Editing a minibinder against a Streptomyces prenyltransferase

The target is a prenyltransferase from Streptomyces, or possibly one domain of it. Its binding site spans helices, strands and loops, and mixes many arginines with some acidic side chains and small nonpolar patches.

Target sequence: MMTGDGLRELDLTRLSEDLRQYARIAQVRFNAAVVDKVIDTLADLLPLGWIGVRTTTLPPARRDVNLRLCYRSPVPPVPRLRQAGLLTFTGHPIETLLDEVAERHEPWWGVDASVNGPADKIWMIFDRGIPLEELTELPSIPAAVRTARPHFHDSGMDRAGLLALDFSRRTINVYSPVFTPGTLSPEAAATMLTRLGFPAPEGDLRHTNGQAFDFYQTFGWDHPGLLRLCFPVRCSAEEFPVHHHPLLRDFVEQAPFAAAERNFVFYTTYGPRGGYFKVQSDYTGNHRQTFAATT

The starting binder has 83 residues and meets the site mainly through its first and third helices and the loops at either end.

Starting binder sequence: MKNSFNEDDIKESILEKAIEIAKELLKELEKSKDSDSEENKEKKKKLEELLKILKKMKKTKDFNKAELIELLYKVDSIADYMI

This is the structural model for those sequences.
Amino acid sequence: MMTGDGLRELDLTRLSEDLRQYARIAQVRFNAAVVDKVIDTLADLLPLGWIGVRTTTLPPARRDVNLRLCYRSPVPPVPRLRQAGLLTFTGHPIETLLDEVAERHEPWWGVDASVNGPADKIWMIFDRGIPLEELTELPSIPAAVRTARPHFHDSGMDRAGLLALDFSRRTINVYSPVFTPGTLSPEAAATMLTRLGFPAPEGDLRHTNGQAFDFYQTFGWDHPGLLRLCFPVRCSAEEFPVHHHPLLRDFVEQAPFAAAERNFVFYTTYGPRGGYFKVQSDYTGNHRQTFAATT
Amino acid sequence: MKNSFNEDDIKESILEKAIEIAKELLKELEKSKDSDSEENKEKKKKLEELLKILKKMKKTKDFNKAELIELLYKVDSIADYMI
Repeated sequence: MMTGDGLRELDLTRLSEDLRQYARIAQVRFNAAVVDKVIDTLADLLPLGWIGVRTTTLPPARRDVNLRLCYRSPVPPVPRLRQAGLLTFTGHPIETLLDEVAERHEPWWGVDASVNGPADKIWMIFDRGIPLEELTELPSIPAAVRTARPHFHDSGMDRAGLLALDFSRRTINVYSPVFTPGTLSPEAAATMLTRLGFPAPEGDLRHTNGQAFDFYQTFGWDHPGLLRLCFPVRCSAEEFPVHHHPLLRDFVEQAPFAAAERNFVFYTTYGPRGGYFKVQSDYTGNHRQTFAATT
Repeated sequence: MKNSFNEDDIKESILEKAIEIAKELLKELEKSKDSDSEENKEKKKKLEELLKILKKMKKTKDFNKAELIELLYKVDSIADYMI
């Protein structure tokens, strides 16, 4: 528990009820038994870290609500998630990649768990990052990451601060903290997207992307290139651009928090045929503090 | 009173998720202005085949998590190409 920081002691019963409310806001299925198991499995870690709750503007059937936990400890989450039946190995290279990275670099960890199951997206977080050159040479890395080396060089990316492994979707998100808020021009963002064959940002999104505090790109094992990329922007409730989708307004207005202040991350995701948005609550109120060391 | 958890809870969640995604993708394909293209006809055929398998699994309850994850992945892969 982070006492003395102005944070209240985390109430796990309240967290469970709040997750149900998030699912109602997002109009997605909520599985109480699965959520209870996730909370029970992570009970000792949840008070130690940052908690966020995320949804997307994808259509309801493809939408989810995700509990996110990041904690400053070398204790890996995967063994307990497997023991609990919340994460299943299928023999896929993503399982080996996890070990290849963690063996060479000692990450701190995150878990991203669906309120409708499973709990199978794992974050590896690195205070000083890992070299992208090294990452592209790992035996189990997707070929798409390897072939993206020229794109990394052209974009000034040399280190990854966070790797998110999605065991169900068989994707990896590679986070490269090359931007700080206000440093990415609308022209540079549009040029990057156009080079990749993605639609350029339009309207106020041309400027919103420049406020990104990080940048991540999604690759898969069965796709030859970059699937999508994303600009995350920290926003207060008052400044959140809710006009882009009704769900964003509902989420920002109704989301329950443990924290006193209501802060969010607005995500703009781009792919070959367009994009979508994500919204994440800073449920425990310590997002900026928790991730400051990774920049 | 906490809800009891067993592996069947997660299996059912994965199964229902895959079924819902496949149904929504079929609806999206029917609404597409190029719904009769060869590409979209092939996607529709694949989704219908996957949905038939998933519904059979729901009826018989003879499946494991690895099989369901693989089927969810196949449905989700089609969804990625529709965005």

All structures here are computed, and every outcome is a prediction from the modelled interface rather than a measurement. Each variant is compared with the parent sequence, meaning the best design so far.

Variant 1. Problem: Binder Glu20, in the first helix, forms a salt bridge with target Arg29. What happens when E20D shortens it by one carbon? Solution: Predicted binding is improved, and E20D joins the parent sequence. Asp20 keeps the bridge, and binder Glu16 now pairs with the same arginine. Binder Lys17 gains a hydrogen bond to target Ser114, and binder Glu24 rests against target Pro59. The shorter acid may let this stretch of helix settle where more of its side chains can reach the target.

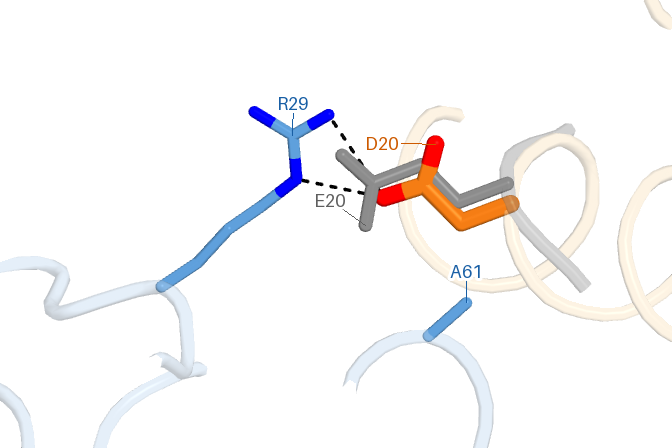
E20D is shown with target Arg29 and Ala61, with the old side chain in gray, the new one in orange and target residues in blue. These views use one predicted model apiece and draw its polar contacts as dashes; the text follows the consensus of the predictions, so the two can differ.

Variant 2. Problem: Binder Lys2, in the opening loop, has no lasting target contact in the parent sequence. Does reversing its charge with K2D matter? Solution: Predicted binding is unchanged, so Lys2 stays. Asp2 finds no steady partner either, which probably explains why the charge makes little difference.

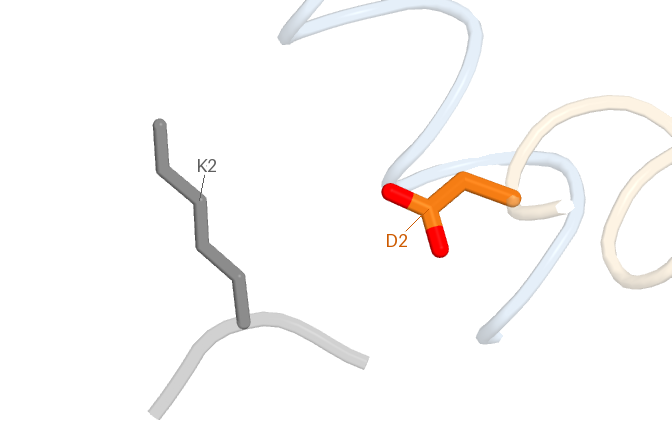
K2D is shown with the old binder overlaid on the new pose and no target residue near enough to draw.

Variant 3. Problem: Binder Asn6, in the same loop, also lacks a steady partner on the target. How does N6T, which brings a small branched side chain, fare? Solution: The variant ranks about the same and is set aside. Thr6 stays free of the target. Binder Asn3 loses its hydrogen bond to target Asp36 while binder Asp9 meets target Ala33, shifts that may be minor or may offset each other.

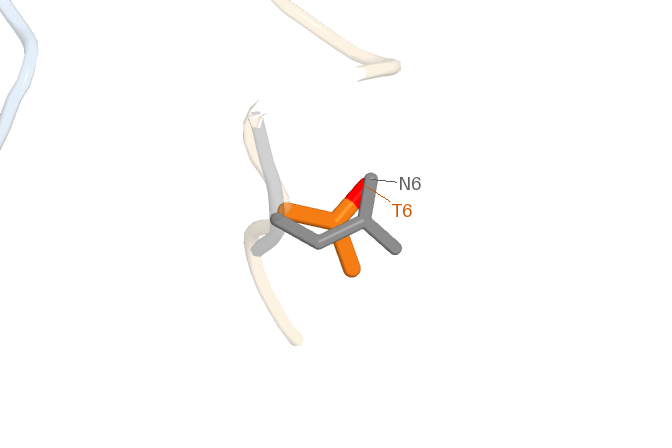
N6T is shown with no target residue within drawing distance.

Variant 4. Problem: Binder Ser13, in the first helix, hydrogen-bonds to target Asn31 and the backbone of target Asn116. What follows when S13I makes it larger and nonpolar? Solution: Predicted binding holds level, and Ser13 is retained. Ile13 lies against both asparagines. Binder Lys17 moves its hydrogen bond from target Ser114 to the backbone of target Asn116, and binder Glu16 loses its bridge to target Arg29. The new packing seems to make up for the lost polar contacts, but no more.

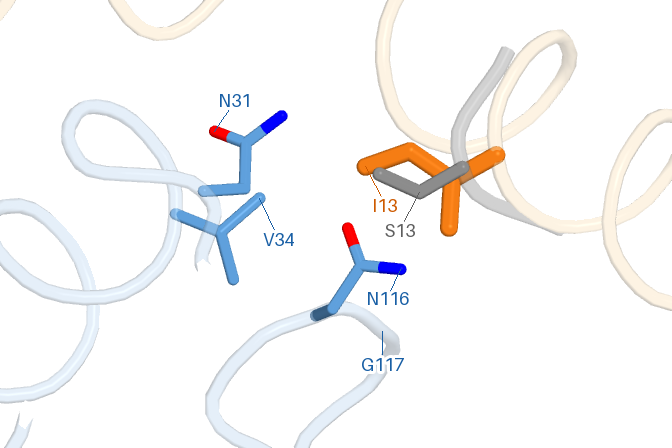
S13I is shown among target Asn31, Val34, Asn116 and Gly117.

Variant 5. Problem: Binder Asn3, in the opening loop, touches target Ala32 and hydrogen-bonds to target Asp36. What does the positive charge of N3K do? Solution: It leaves predicted binding unchanged and is not kept. Lys3 only grazes target Asp36 and forms no salt bridge. Placing a flexible lysine near an acid does not ensure that the two pair up.

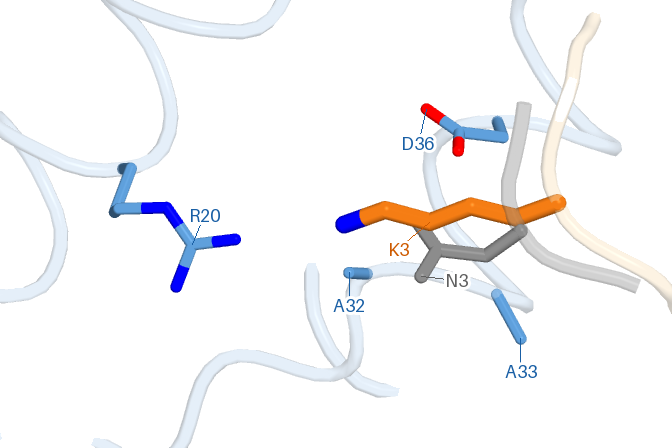
N3K is shown with target Arg20, Ala32, Ala33 and Asp36.

Variant 6. Problem: N3L puts a nonpolar side chain in place of that same binder asparagine, beside target Ala32 and Asp36. How does it compare? Solution: The variant ranks alongside the parent sequence, which keeps Asn3. The leucine side chain cannot hydrogen-bond, but it rests on target Asp36 and Asp40. Together with N3K, this suggests that the asparagine's hydrogen bond is dispensable.

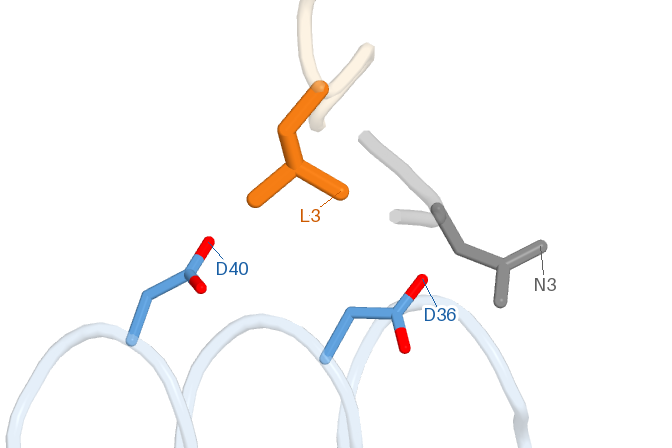
N3L is shown near target Asp36 and Asp40, with the old binder overlaid on the new pose.

Variant 7. Problem: Binder Tyr73, in the third helix, lies against target Arg169 and Arg170 and hydrogen-bonds to target Asp222. What comes of placing an acid there with Y73D? Solution: The variant is predicted to bind more weakly, so Tyr73 stays. Asp73 forms a salt bridge with target Arg170, but it loses the contact with Arg169 and brings a negative charge close to Asp222. Tyrosine likely suits this mixed patch because its ring offers the arginines a broad surface while its neutral hydroxyl can bond to the acid.

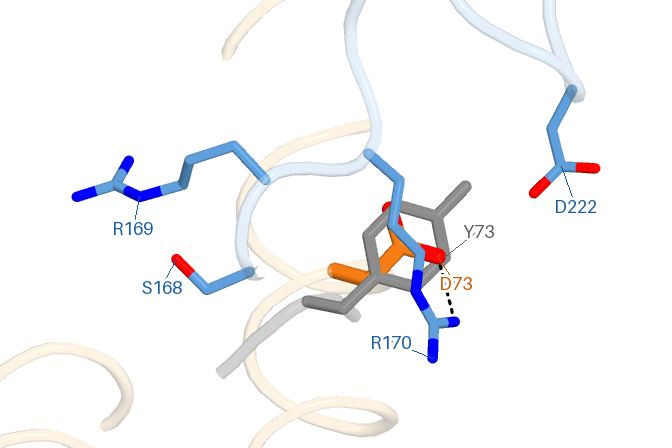
Y73D is shown with target Ser168, Arg169, Arg170 and Asp222.

Variant 8. Problem: Early in the first helix, binder Asp9 just brushes target Asn31 and Ala33, while binder Ile10 sits against target Val34, Gly117 and Pro118. What do D9I and I10L do together? Solution: The pair is predicted to strengthen binding, and both edits enter the parent sequence. Ile9 packs against target Ala33. Leu10 keeps target Gly117 and Pro118 but leaves Val34, and binder Ile14 now reaches Pro118 too. A better nonpolar fit is a plausible reason, though neither edit can be credited alone.

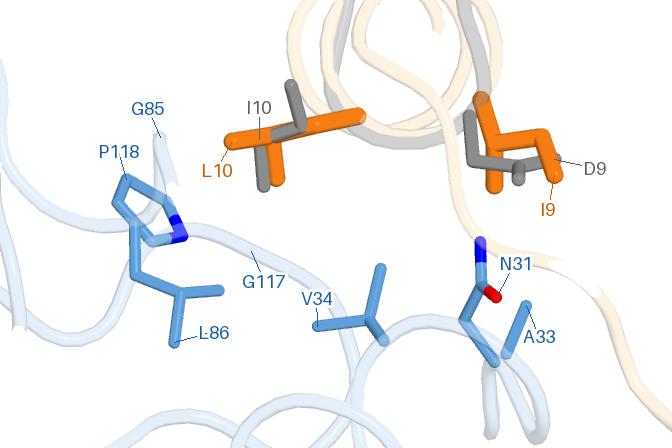
D9I and I10L are shown with target Asn31, Ala33, Val34, Gly85, Leu86, Gly117 and Pro118.

Variant 9. Problem: Binder Asn6 still has no steady contact from its loop, and binder Leu25, in the first helix, leans on target Arg62. What is the effect of combining N6T with L25M? Solution: Predicted binding is reduced, and neither edit is kept. Met25 touches the same arginine, while Thr6 now meets target Lys37. Binder Asn3 loses contacts with target Ala33 and Asp36, and binder Phe5 comes away from target Val34. The rearranged loop may be the cost, but this variant alone cannot separate the two edits.

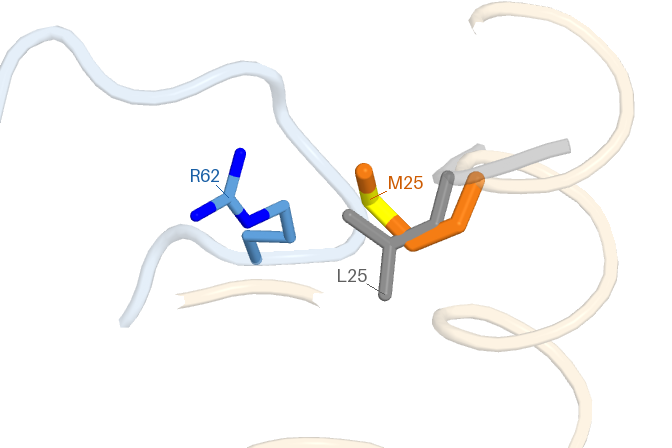
L25M is shown beside target Arg62.

Variant 10. Problem: Binder Ser77, in the third helix, makes only glancing contact with target His223. How does the long, positive side chain of S77K fare? Solution: The variant ranks worse and is dropped. Lys77 does form a salt bridge with target Asp222, but hydrogen bonds are lost between binder Lys17 and target Ser114, and between the backbone of binder Ala79 and target Arg62. Making room for lysine may shift the binder at a cost that the new bridge does not repay.

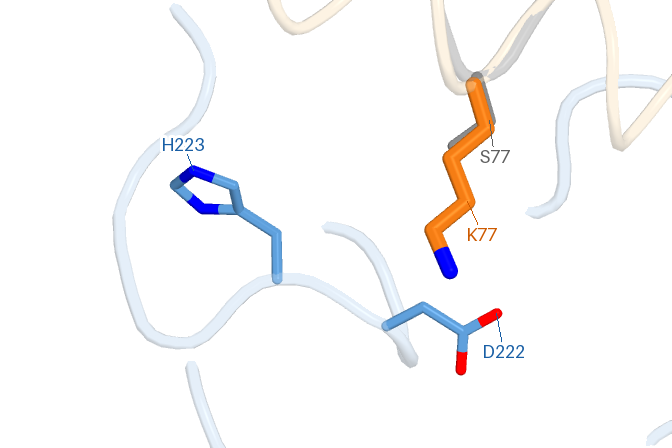
S77K is shown with target Asp222 and His223.

Variant 11. Problem: Binder Lys2 remains without a steady partner now that the parent sequence carries Ile9 and Leu10. What does the loop edit K2D do in this setting? Solution: Predicted binding is again unchanged, and the edit is left out. Asp2 makes no lasting contact. Some interactions shift elsewhere, but the charge at this position appears unimportant in both settings.

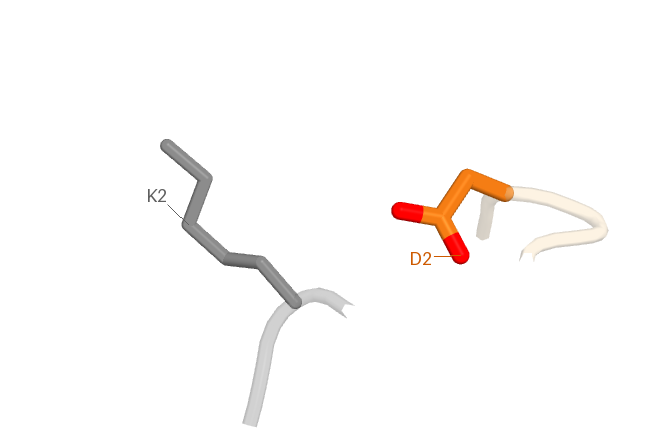
K2D is shown with the old binder superimposed on the new pose and no target residue close enough to appear.

Variant 12. Problem: In the first helix, binder Ser13 now hydrogen-bonds to both the side chain and the backbone of target Asn116. How does S13I compare here? Solution: It ranks about the same, so serine stays. Ile13 again settles against target Asn31 and Asn116, and binder Lys17 picks up the latter's backbone. Binder Ile9 and Ile14 lose their contacts with target Ala33 and Pro118, respectively. As before, isoleucine seems to trade one set of interactions for another of similar worth.

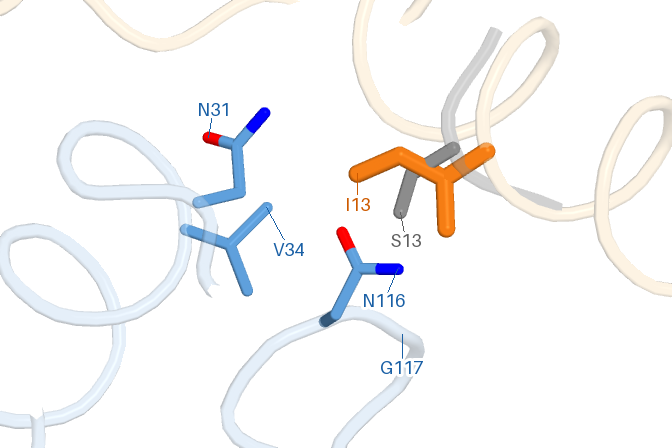
S13I is shown beside target Asn31, Val34, Asn116 and Gly117.

Variant 13. Problem: Binder Asn6 has no steady target contact in the current parent sequence. What happens when the loop edit N6T is made alone? Solution: It is predicted to weaken binding and is not carried forward. As in variant 9, Thr6 meets target Lys37, binder Asn3 loses target Ala33 and Asp36, and binder Phe5 loses target Val34. N6T could therefore account for that earlier result without L25M. In variant 3, threonine stays clear of the target and binder Phe5 keeps its contacts, so the edit probably costs something only when it repositions the loop.

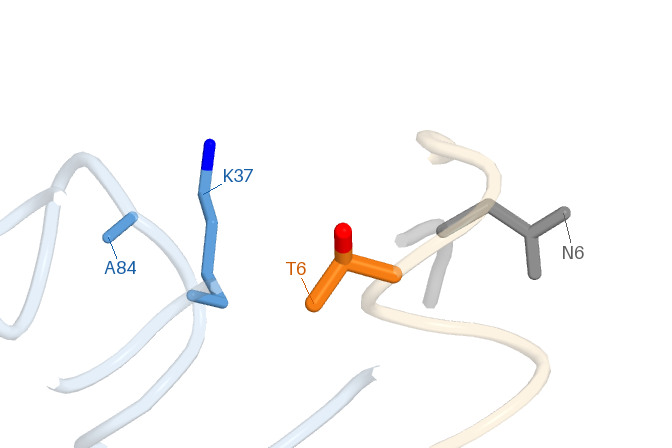
N6T is shown with target Lys37 and Ala84.

Variant 14. Problem: Binder Ile21, in the first helix, rests against target Arg62. What does trimming one carbon with I21V do? Solution: Predicted binding is unchanged, and Ile21 remains. Val21 still reaches the arginine, which suggests that either branched side chain serves. Binder Lys17 exchanges its links to target Asp64 and Ser114 for hydrogen bonds to the backbone of target Ala61 and Arg63.

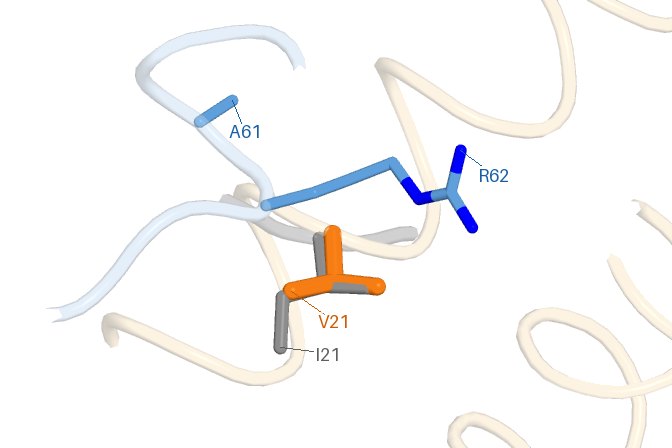
I21V is shown with target Ala61 and Arg62.

The best design overall is variant 8, which carries D9I, I10L and E20D. It ranks far better than the starting binder, and its interface is predicted with confidence.

Final binder sequence: MKNSFNEDILKESILEKAIDIAKELLKELEKSKDSDSEENKEKKKKLEELLKILKKMKKTKDFNKAELIELLYKVDSIADYMI

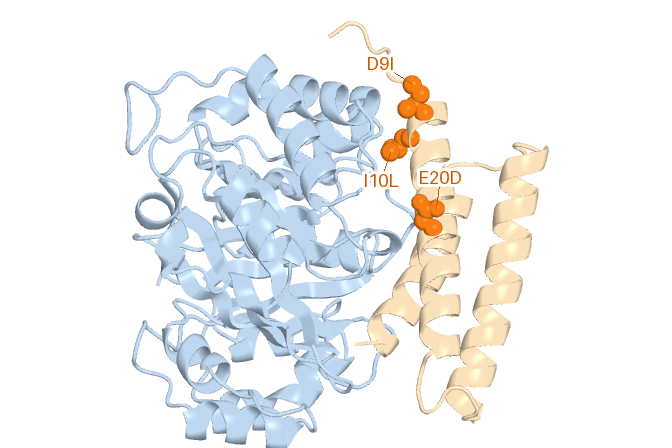
The whole final complex is shown with the target in pale blue, the binder in pale orange and the side chains that differ from the start as orange spheres.

What does this target want from a binder? The predictions favor a first helix that begins with a nonpolar face. Binder Ile9, Leu10 and Ile14 cover target Ala33, Gly117 and Pro118, while binder Phe5 reaches from the loop to target Val34, Lys37 and Leu86. Farther along, they favor matched charges of suitable length: a short acid at binder position 20 shares target Arg29 with binder Glu16, and binder Lys17 pairs with target Asp64. Binder Ile21, Glu24, Leu25 and Glu28 gather around target Arg62.

On the third helix, the predictions favor tyrosine at position 73, where it can pack against two target arginines and bond to target Asp222. Binder Glu70, Asp76 and Asp80 form modelled salt bridges across target Arg169, Arg170 and Arg228, although no variant tests them. Binder positions 2, 3, 13 and 21 tolerate the replacements tried, without predicted gain. The predictions argue against aspartate at 73, lysine at 77 and, once Ile9 and Leu10 are present, threonine at 6, each of which makes a new contact while existing ones are lost.